# Editing an antibody Fv against a nucleotidyltransferase domain

An arginine on a helix near the target's N-terminus stood out at this site, with aspartates around it and a patch of isoleucines and leucine nearby. The target was a polymerase beta nucleotidyltransferase domain-containing protein from Syntrophobacteraceae. All structures and outcomes here are model predictions, and none was tested experimentally.

Target sequence: MDIDVIRDICDTLKPLVERTSHVIAVYVFGSTATGRATAKSDVDLAVLLHPDPGPDFDLLGFMVEAEKLLGKAVDVVVLNRAGEHLKYLVRRDGILIYDRDPTVRTRFDMRSRKDYQDFLYYHRRYVKKMQEQLSHGR

Starting Fv: VH: EVQLAESGGGLVQPGGSLRLSCAASGFDLSDHSMHWVRQVTGNGLEWVSTIRIKGQTYYSDSVKGRFTVSRENAKNALFLQINGLRAGDTAVYYCARTDSKRGGGFDLWGRGTLVTVSS VL: DIQMTQSPSSLSASLGDRVTITCRASQTVIQFLNWYQQKPGKAPKLLIYGASKLQIGVPSRFSGSGSGTDFTLTISSLQPEDFATYYCQQDYSRTGYTFGQGTRLEIK

In silico complex, binder last:
């Protein structure tokens, strides 16, 4: 993986993320973060918003400005609204490039880990129950 | 095997020049950012220079204007031209590459080559 | 330039001890922070990258933590091969990579 690509993204986006007060943290994830990106690959960003952001976050405006600055297609996901698997992938593979409030970010991360563990617990129990039903009915 | 091997060190008088080489084997040097790091005996590590994948070069303030990093992809080799040498440039010089996996770090280093600047 | 300051400069420890080494950056490096081990006469070896991610082939007794300006390397149960000098390094700055001054870990 070329850390220089991530560092360039970090520096290039810095003015945008600094003026976007609702954004607490930004991660690069997906193929760019794992080193599988090609010249045509989108840049995948995950943003963490304030838990109580006030006026609506202008996601489209943020994406358009990010694309303009980077000269590449950009996808943005909002972590506050993401499913458990996507949040896990960002924790596993994502590279933090902006952190306005480490306390808020850490609290979100801890909650997300717990929620994912709860999800896995429920999923395991569901799969076990379905396997028991299939073995008795088959 | 994946390796880096430095050469070109030696004894030089103040104001003199040397050209350090770093041969890469087992991987394509052009796919990585490459670095020079030096270490005075008994002292810590000092970053010297970087050449990025796209060819941008960066230097520490202590060597800027005197040292030039370059690479020759056909030879799979990294070079450091070191000019205007001073006593403070006496060190072991390592070449290193940026980690090819997620994240950063210098995951491969050579054994180093000694540069000694006599008074 | 981003200055990296390690603490302590040296320490003595016994086999099986838990050892903690800290590194402080003069300004935020987010999580762009690496740890290296160096034994006498050898090149440095990467242990931890991205503040907390373990390099392949490095024993799990090594761990890293922190973000922003304060970082920690921990060895959970010291082994004979762990007596070495340890360096932190930031790779956040585009114009320079700086190392901490090193922490020498010696047998007690």

Numbering runs sequentially along each chain, and binder residues are marked heavy or light. Each variant was made from and compared with the template, the best design up to that point, which at first was the starting Fv.

## 1. Heavy R102E

Heavy Arg102, in CDR-H3, only grazed target Met1. Upon R102E, the complex was predicted to form less readily, and the edit was dropped.

The variant could not be placed reliably on the target. Reversing the charge may have been unfavorable near an aspartate-rich site, although the arginine's one faint contact did not explain the loss.

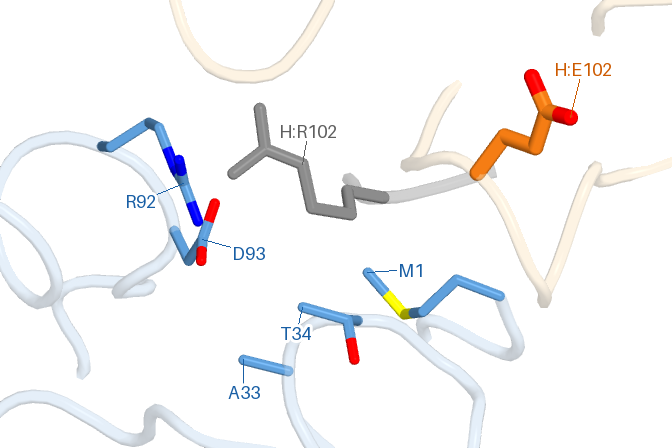
Heavy R102E laid onto the template's pose near target Met1, Arg92 and Asp93, with the old side chain gray, the new one orange and target residues blue. These views use one predicted model apiece and draw its polar contacts as dashes; some don't hold up in repeat predictions, and the text doesn't count them.

## 2. Light Y97I

Light Tyr97, in CDR-L3, lay against target Arg7 and hydrogen-bonded to it. For the Y97I variant, expected binding was about level with the template's, and the template stayed.

Isoleucine made no persistent contact with the target. Losing the ring and hydroxyl cost little, suggesting that this hydrogen bond was dispensable.

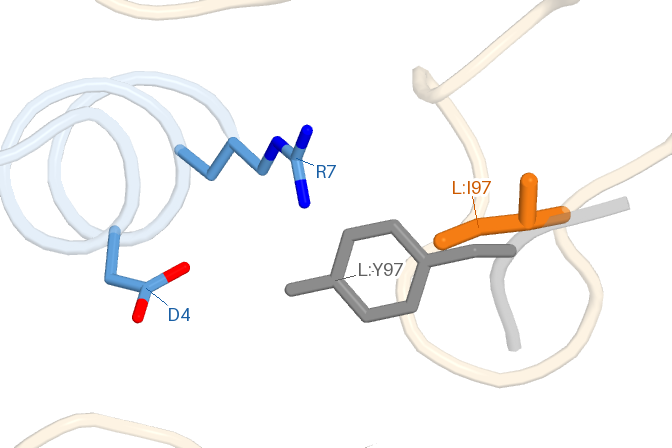
Light Y97I with target Asp4 and Arg7.

## 3. Light F32I

Light Phe32, in CDR-L1, rested on target Ile3 and Ile6. F32I made the binder's predicted binding much worse and was discarded.

No dependable pose emerged. Isoleucine is hydrophobic too, but shorter and branched near the backbone, so it probably could not fill the space that the flat ring covered.

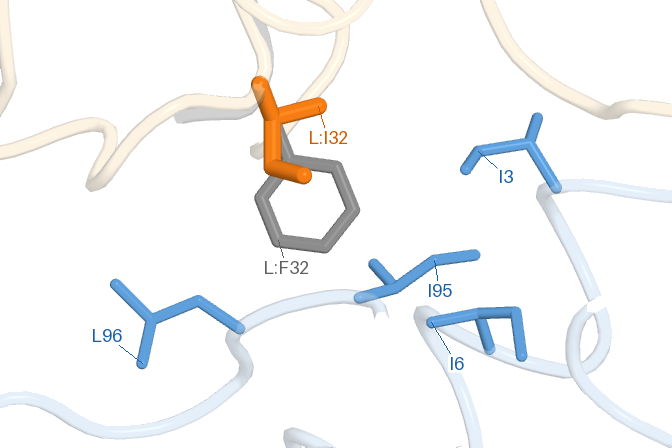
Light F32I laid onto the template's pose, with target Ile3, Ile6, Ile95 and Leu96.

## 4. Light R94K

Light Arg94, in CDR-L3, packed against target Arg7 and Asp11 and formed salt bridges with Asp8 and Asp11. R94K strengthened modelled binding, and this variant became the template.

Lysine merely brushed target Arg7, and the salt bridges were gone, so the contacts did not account for the gain. One possibility is that a bulky guanidinium group beside the target's own arginine had cost more than those bridges returned.

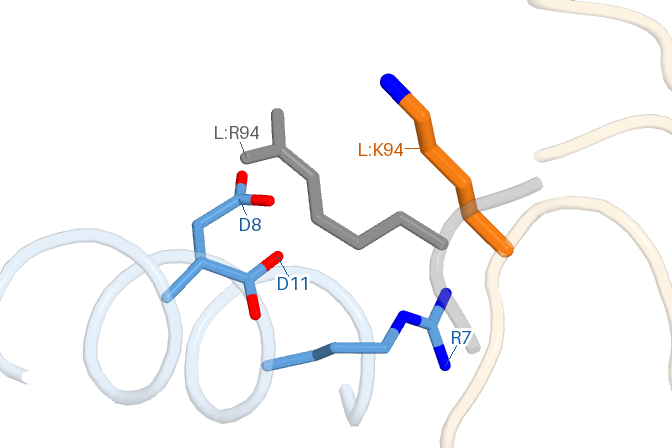
Light R94K with target Arg7, Asp8 and Asp11.

## 5. Heavy K101V and light D91W

Heavy Lys101, in CDR-H3, shared a backbone-to-backbone hydrogen bond with target Met1. Light Asp91, in CDR-L3, made a backbone hydrogen bond to target Arg7. The double mutant was expected to bind far less avidly than the template, and neither edit was kept.

Its position on the target was uncertain. Tryptophan may have crowded Arg7 while removing a complementary charge, or valine may have reshaped CDR-H3; the two effects could not be separated.

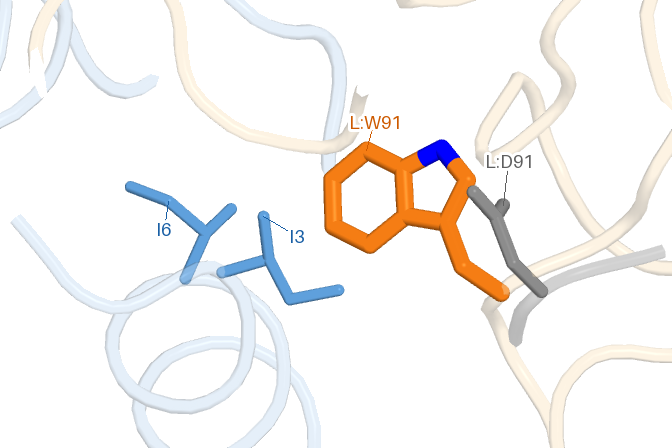
Light D91W with target Ile3 and Ile6.

## 6. Heavy R52L

Heavy Arg52, in CDR-H2, packed against target Asp4 and formed a salt bridge with it, while sitting close to the like-charged Arg7. The model suggested that R52L hindered recognition of the target, so arginine stayed.

Leucine still touched Asp4 but could not pair with its charge. New packing, of heavy Ile53 on target Asp2 and light Phe32 on target Arg7, did not compensate. The guanidinium group apparently gave more than its nearness to Arg7 cost.

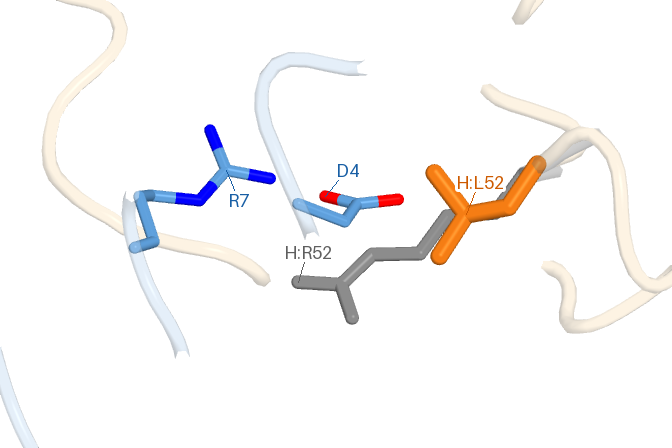
Heavy R52L with target Asp4 and Arg7.

## 7. Light Y97W

In the template, light Tyr97 hydrogen-bonded to target Arg7. With Y97W, the complex was predicted to form more readily, and the edit joined light R94K in the template.

Tryptophan packed against Arg7 without that hydrogen bond. A broad aromatic face suits an arginine side chain, which may explain the gain, although isoleucine had shown that a ring was not essential.

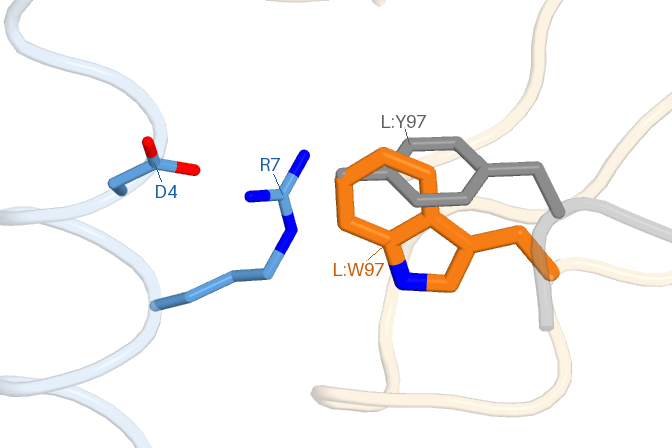
Light Y97W with target Asp4 and Arg7.

## 8. Heavy R52K

Heavy Arg52 now formed salt bridges with both target Asp4 and Asp8, still packing on Asp4 and lying near Arg7. For the R52K variant, expected binding was far weaker than the template's, and it was set aside.

Lysine kept the Asp4 contacts and the like-charge approach to Arg7 but lost Asp8. With uncharged leucine also unfavorable, the position seemed to need arginine's reach and forked hydrogen bonding, beyond positive charge alone.

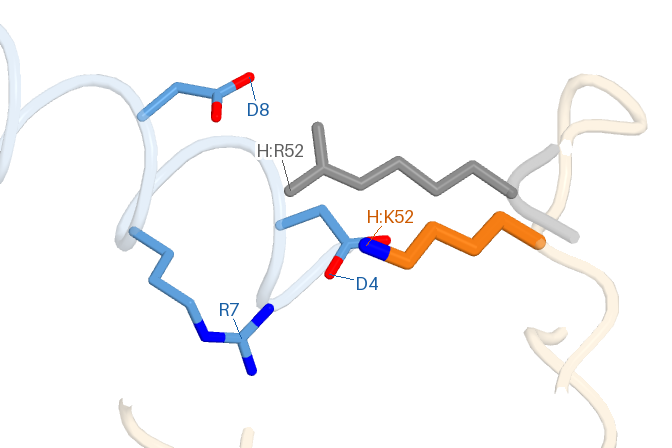
Heavy R52K with target Asp4, Arg7 and Asp8.

## 9. Heavy G103L

Heavy Gly103, in CDR-H3, lightly touched target Met1 and Ile3. G103L worsened predicted binding and was not carried forward.

Leucine packed against target Met1, Ile3 and Ile95, light Ile30 reached target Tyr98, and heavy Arg52 no longer lay close to target Arg7. These changes looked favorable and did not explain the result. The loop may have depended on glycine's small size or backbone freedom.

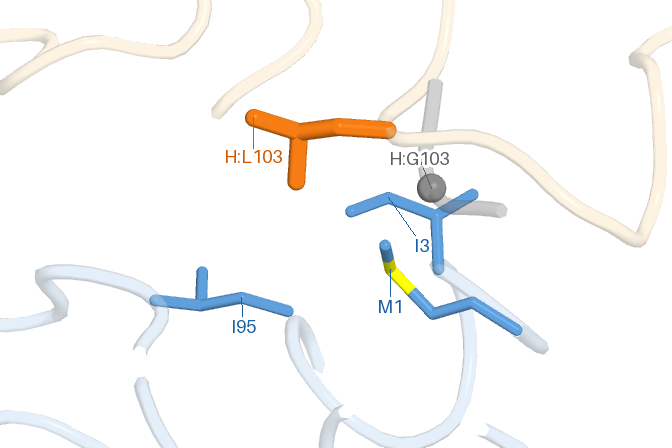
Heavy G103L with target Met1, Ile3 and Ile95.

## 10. Light Y92D

Light Tyr92, in CDR-L3, made only glancing contact with target Arg7, Cys10 and Lys14. Y92D sharply weakened modelled binding, and the template was retained.

The model found no convincing arrangement for the complex, even though aspartate might seem suited to two basic neighbors. The ring may have supported the light-chain loops, a role that its sparse target contacts would not reveal.

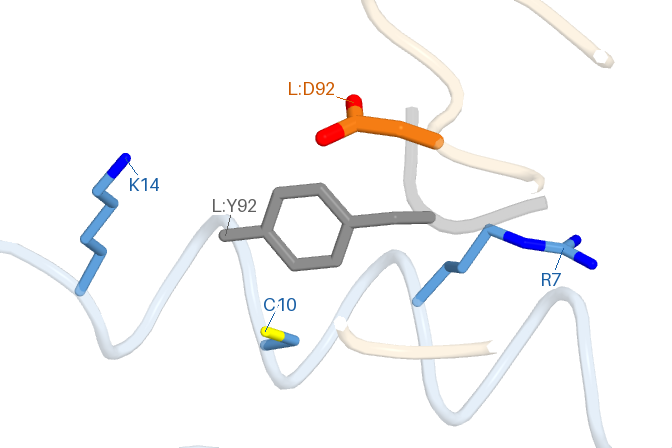
Light Y92D laid onto the template's pose, with target Arg7, Cys10 and Lys14.

## 11. Light F32V

Light Phe32 now lay against target Ile3, Ile6 and Arg7. The F32V mutant was predicted to bind much less avidly than the template and was dropped.

As with isoleucine, no reliable pose was obtained. Both smaller, branched side chains pointed to a need for the ring's size and shape, which could cover the target's isoleucines and meet Arg7 at once.

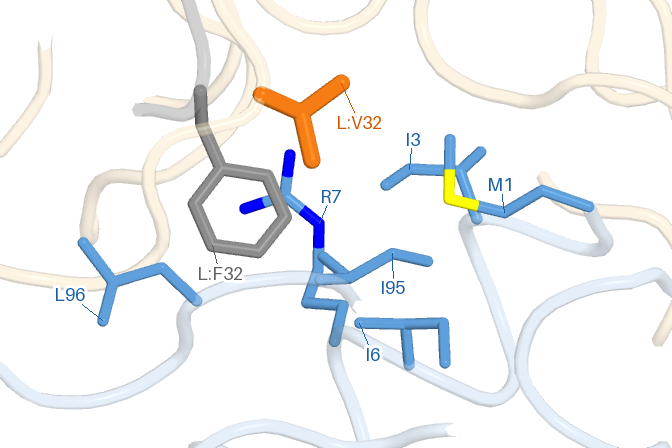
Light F32V with target Ile3, Ile6, Arg7, Ile95 and Leu96.

## 12. Light K53R and light W97Y

Light Lys53, in CDR-L2, just reached target Gly94 and Ile95, while light Trp97 packed against target Arg7. The model suggested that the two edits together enhanced recognition. The variant became the template, keeping light R94K and restoring the original tyrosine.

Light Arg53 hydrogen-bonded to the backbone of target Arg92 and Gly94, light Tyr97 regained its bond to Arg7, and light Phe32 added packing on target Ile95. Arginine can donate to several backbone carbonyls at once. Since tryptophan had earlier outperformed tyrosine, K53R was the likelier source of the gain, though it was not tried alone.

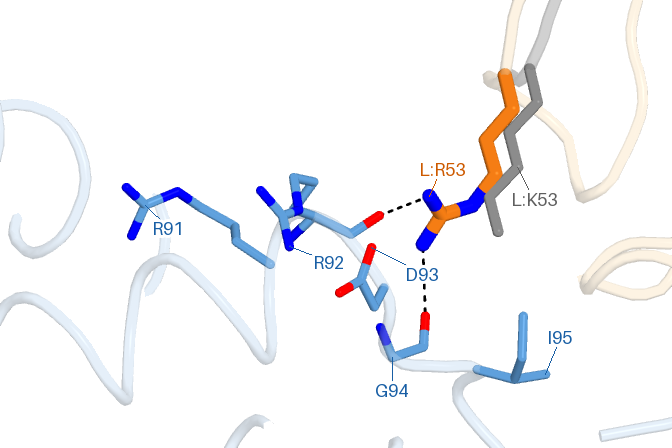
Light K53R with target Arg92, Asp93, Gly94 and Ile95.

## 13. Heavy T98E and heavy G103E

Heavy Thr98 and Gly103, both in CDR-H3, each skimmed target Ile3. Upon the two edits, the complex was predicted to form far less readily, and neither was kept.

Heavy Glu98 formed a salt bridge with target Arg7 but also approached the like-charged Asp4, and heavy Glu103 lay against target Ile95. Light Ser67 gained a hydrogen bond to target Asp99, while light Phe32 lost its packing on Arg7 and Ile95. Repulsion or disturbed packing could have been responsible, and this variant could not assign the loss to either edit.

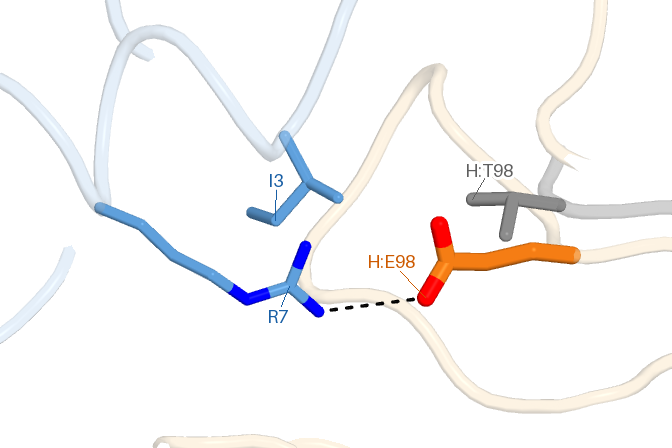
Heavy T98E with target Ile3 and Arg7.

## 14. Heavy G103E

Heavy Gly103 had only its faint contact with target Ile3. For the G103E variant, expected binding was far weaker than the template's, so glycine stayed.

Glutamate scarcely touched target Met1. Heavy Arg102 gained a backbone-to-backbone hydrogen bond with Met1, but light Phe32 again lost target Ile95. This edit alone sufficed for a large loss, leaving the effect of T98E unknown. As with leucine, a side chain here probably disturbed the loop, and a charge beside hydrophobic residues may have added to the cost.

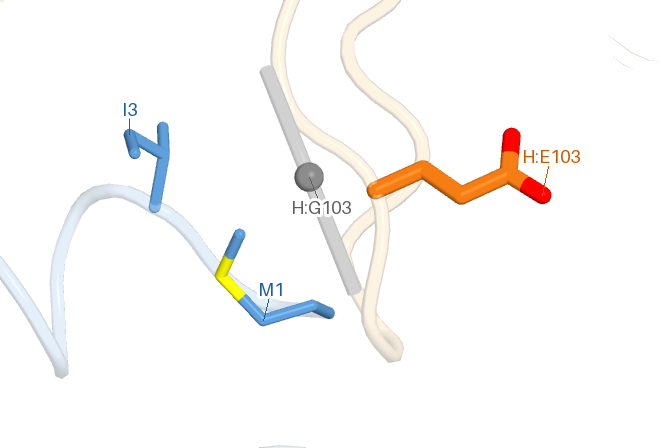
Heavy G103E with target Met1 and Ile3.

## The resulting design

The best design was variant 12, which differed from the start by light K53R and light R94K. Its predicted binding was far better than the starting Fv's, with moderate confidence in the modelled interface.

Final Fv: VH: EVQLAESGGGLVQPGGSLRLSCAASGFDLSDHSMHWVRQVTGNGLEWVSTIRIKGQTYYSDSVKGRFTVSRENAKNALFLQINGLRAGDTAVYYCARTDSKRGGGFDLWGRGTLVTVSS VL: DIQMTQSPSSLSASLGDRVTITCRASQTVIQFLNWYQQKPGKAPKLLIYGASRLQIGVPSRFSGSGSGTDFTLTISSLQPEDFATYYCQQDYSKTGYTFGQGTRLEIK

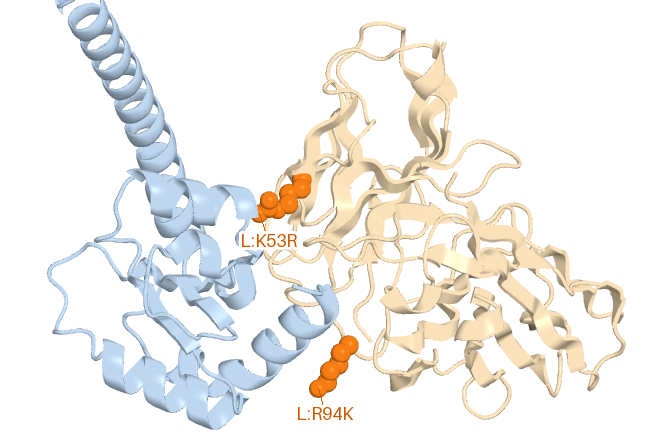
The final complex, with the target pale blue, the binder pale orange and the side chains that differ from the start as orange spheres.

## What the target wants from a binder

The predictions favored an aromatic ring at light 32, covering target Ile3, Ile6, Arg7 and Ile95, and arginine at heavy 52, bridging target Asp4 and Asp8. Arginine also appeared to suit light 53, facing the backbone of target Arg92 and Gly94, whereas lysine was preferred at light 94. Target Arg7 was held by light Asp91, through a salt bridge and a backbone hydrogen bond, and by light 97, a tolerant position where tyrosine or tryptophan made contact.

Other contacts were never varied: light Ile30 and Gln31 on the target strand around Leu96, heavy Ser33 with target Asp4, and light Ser67 with target Arg105.

The predictions disfavored smaller branched residues at light 32, leucine or lysine at heavy 52, replacing heavy Gly103, and acidic residues at heavy 102 or light 92. Heavy K101V with light D91W was also unfavorable as a pair. Extra contacts did not guarantee better predicted binding, and residues that hardly met the target could still be costly to change.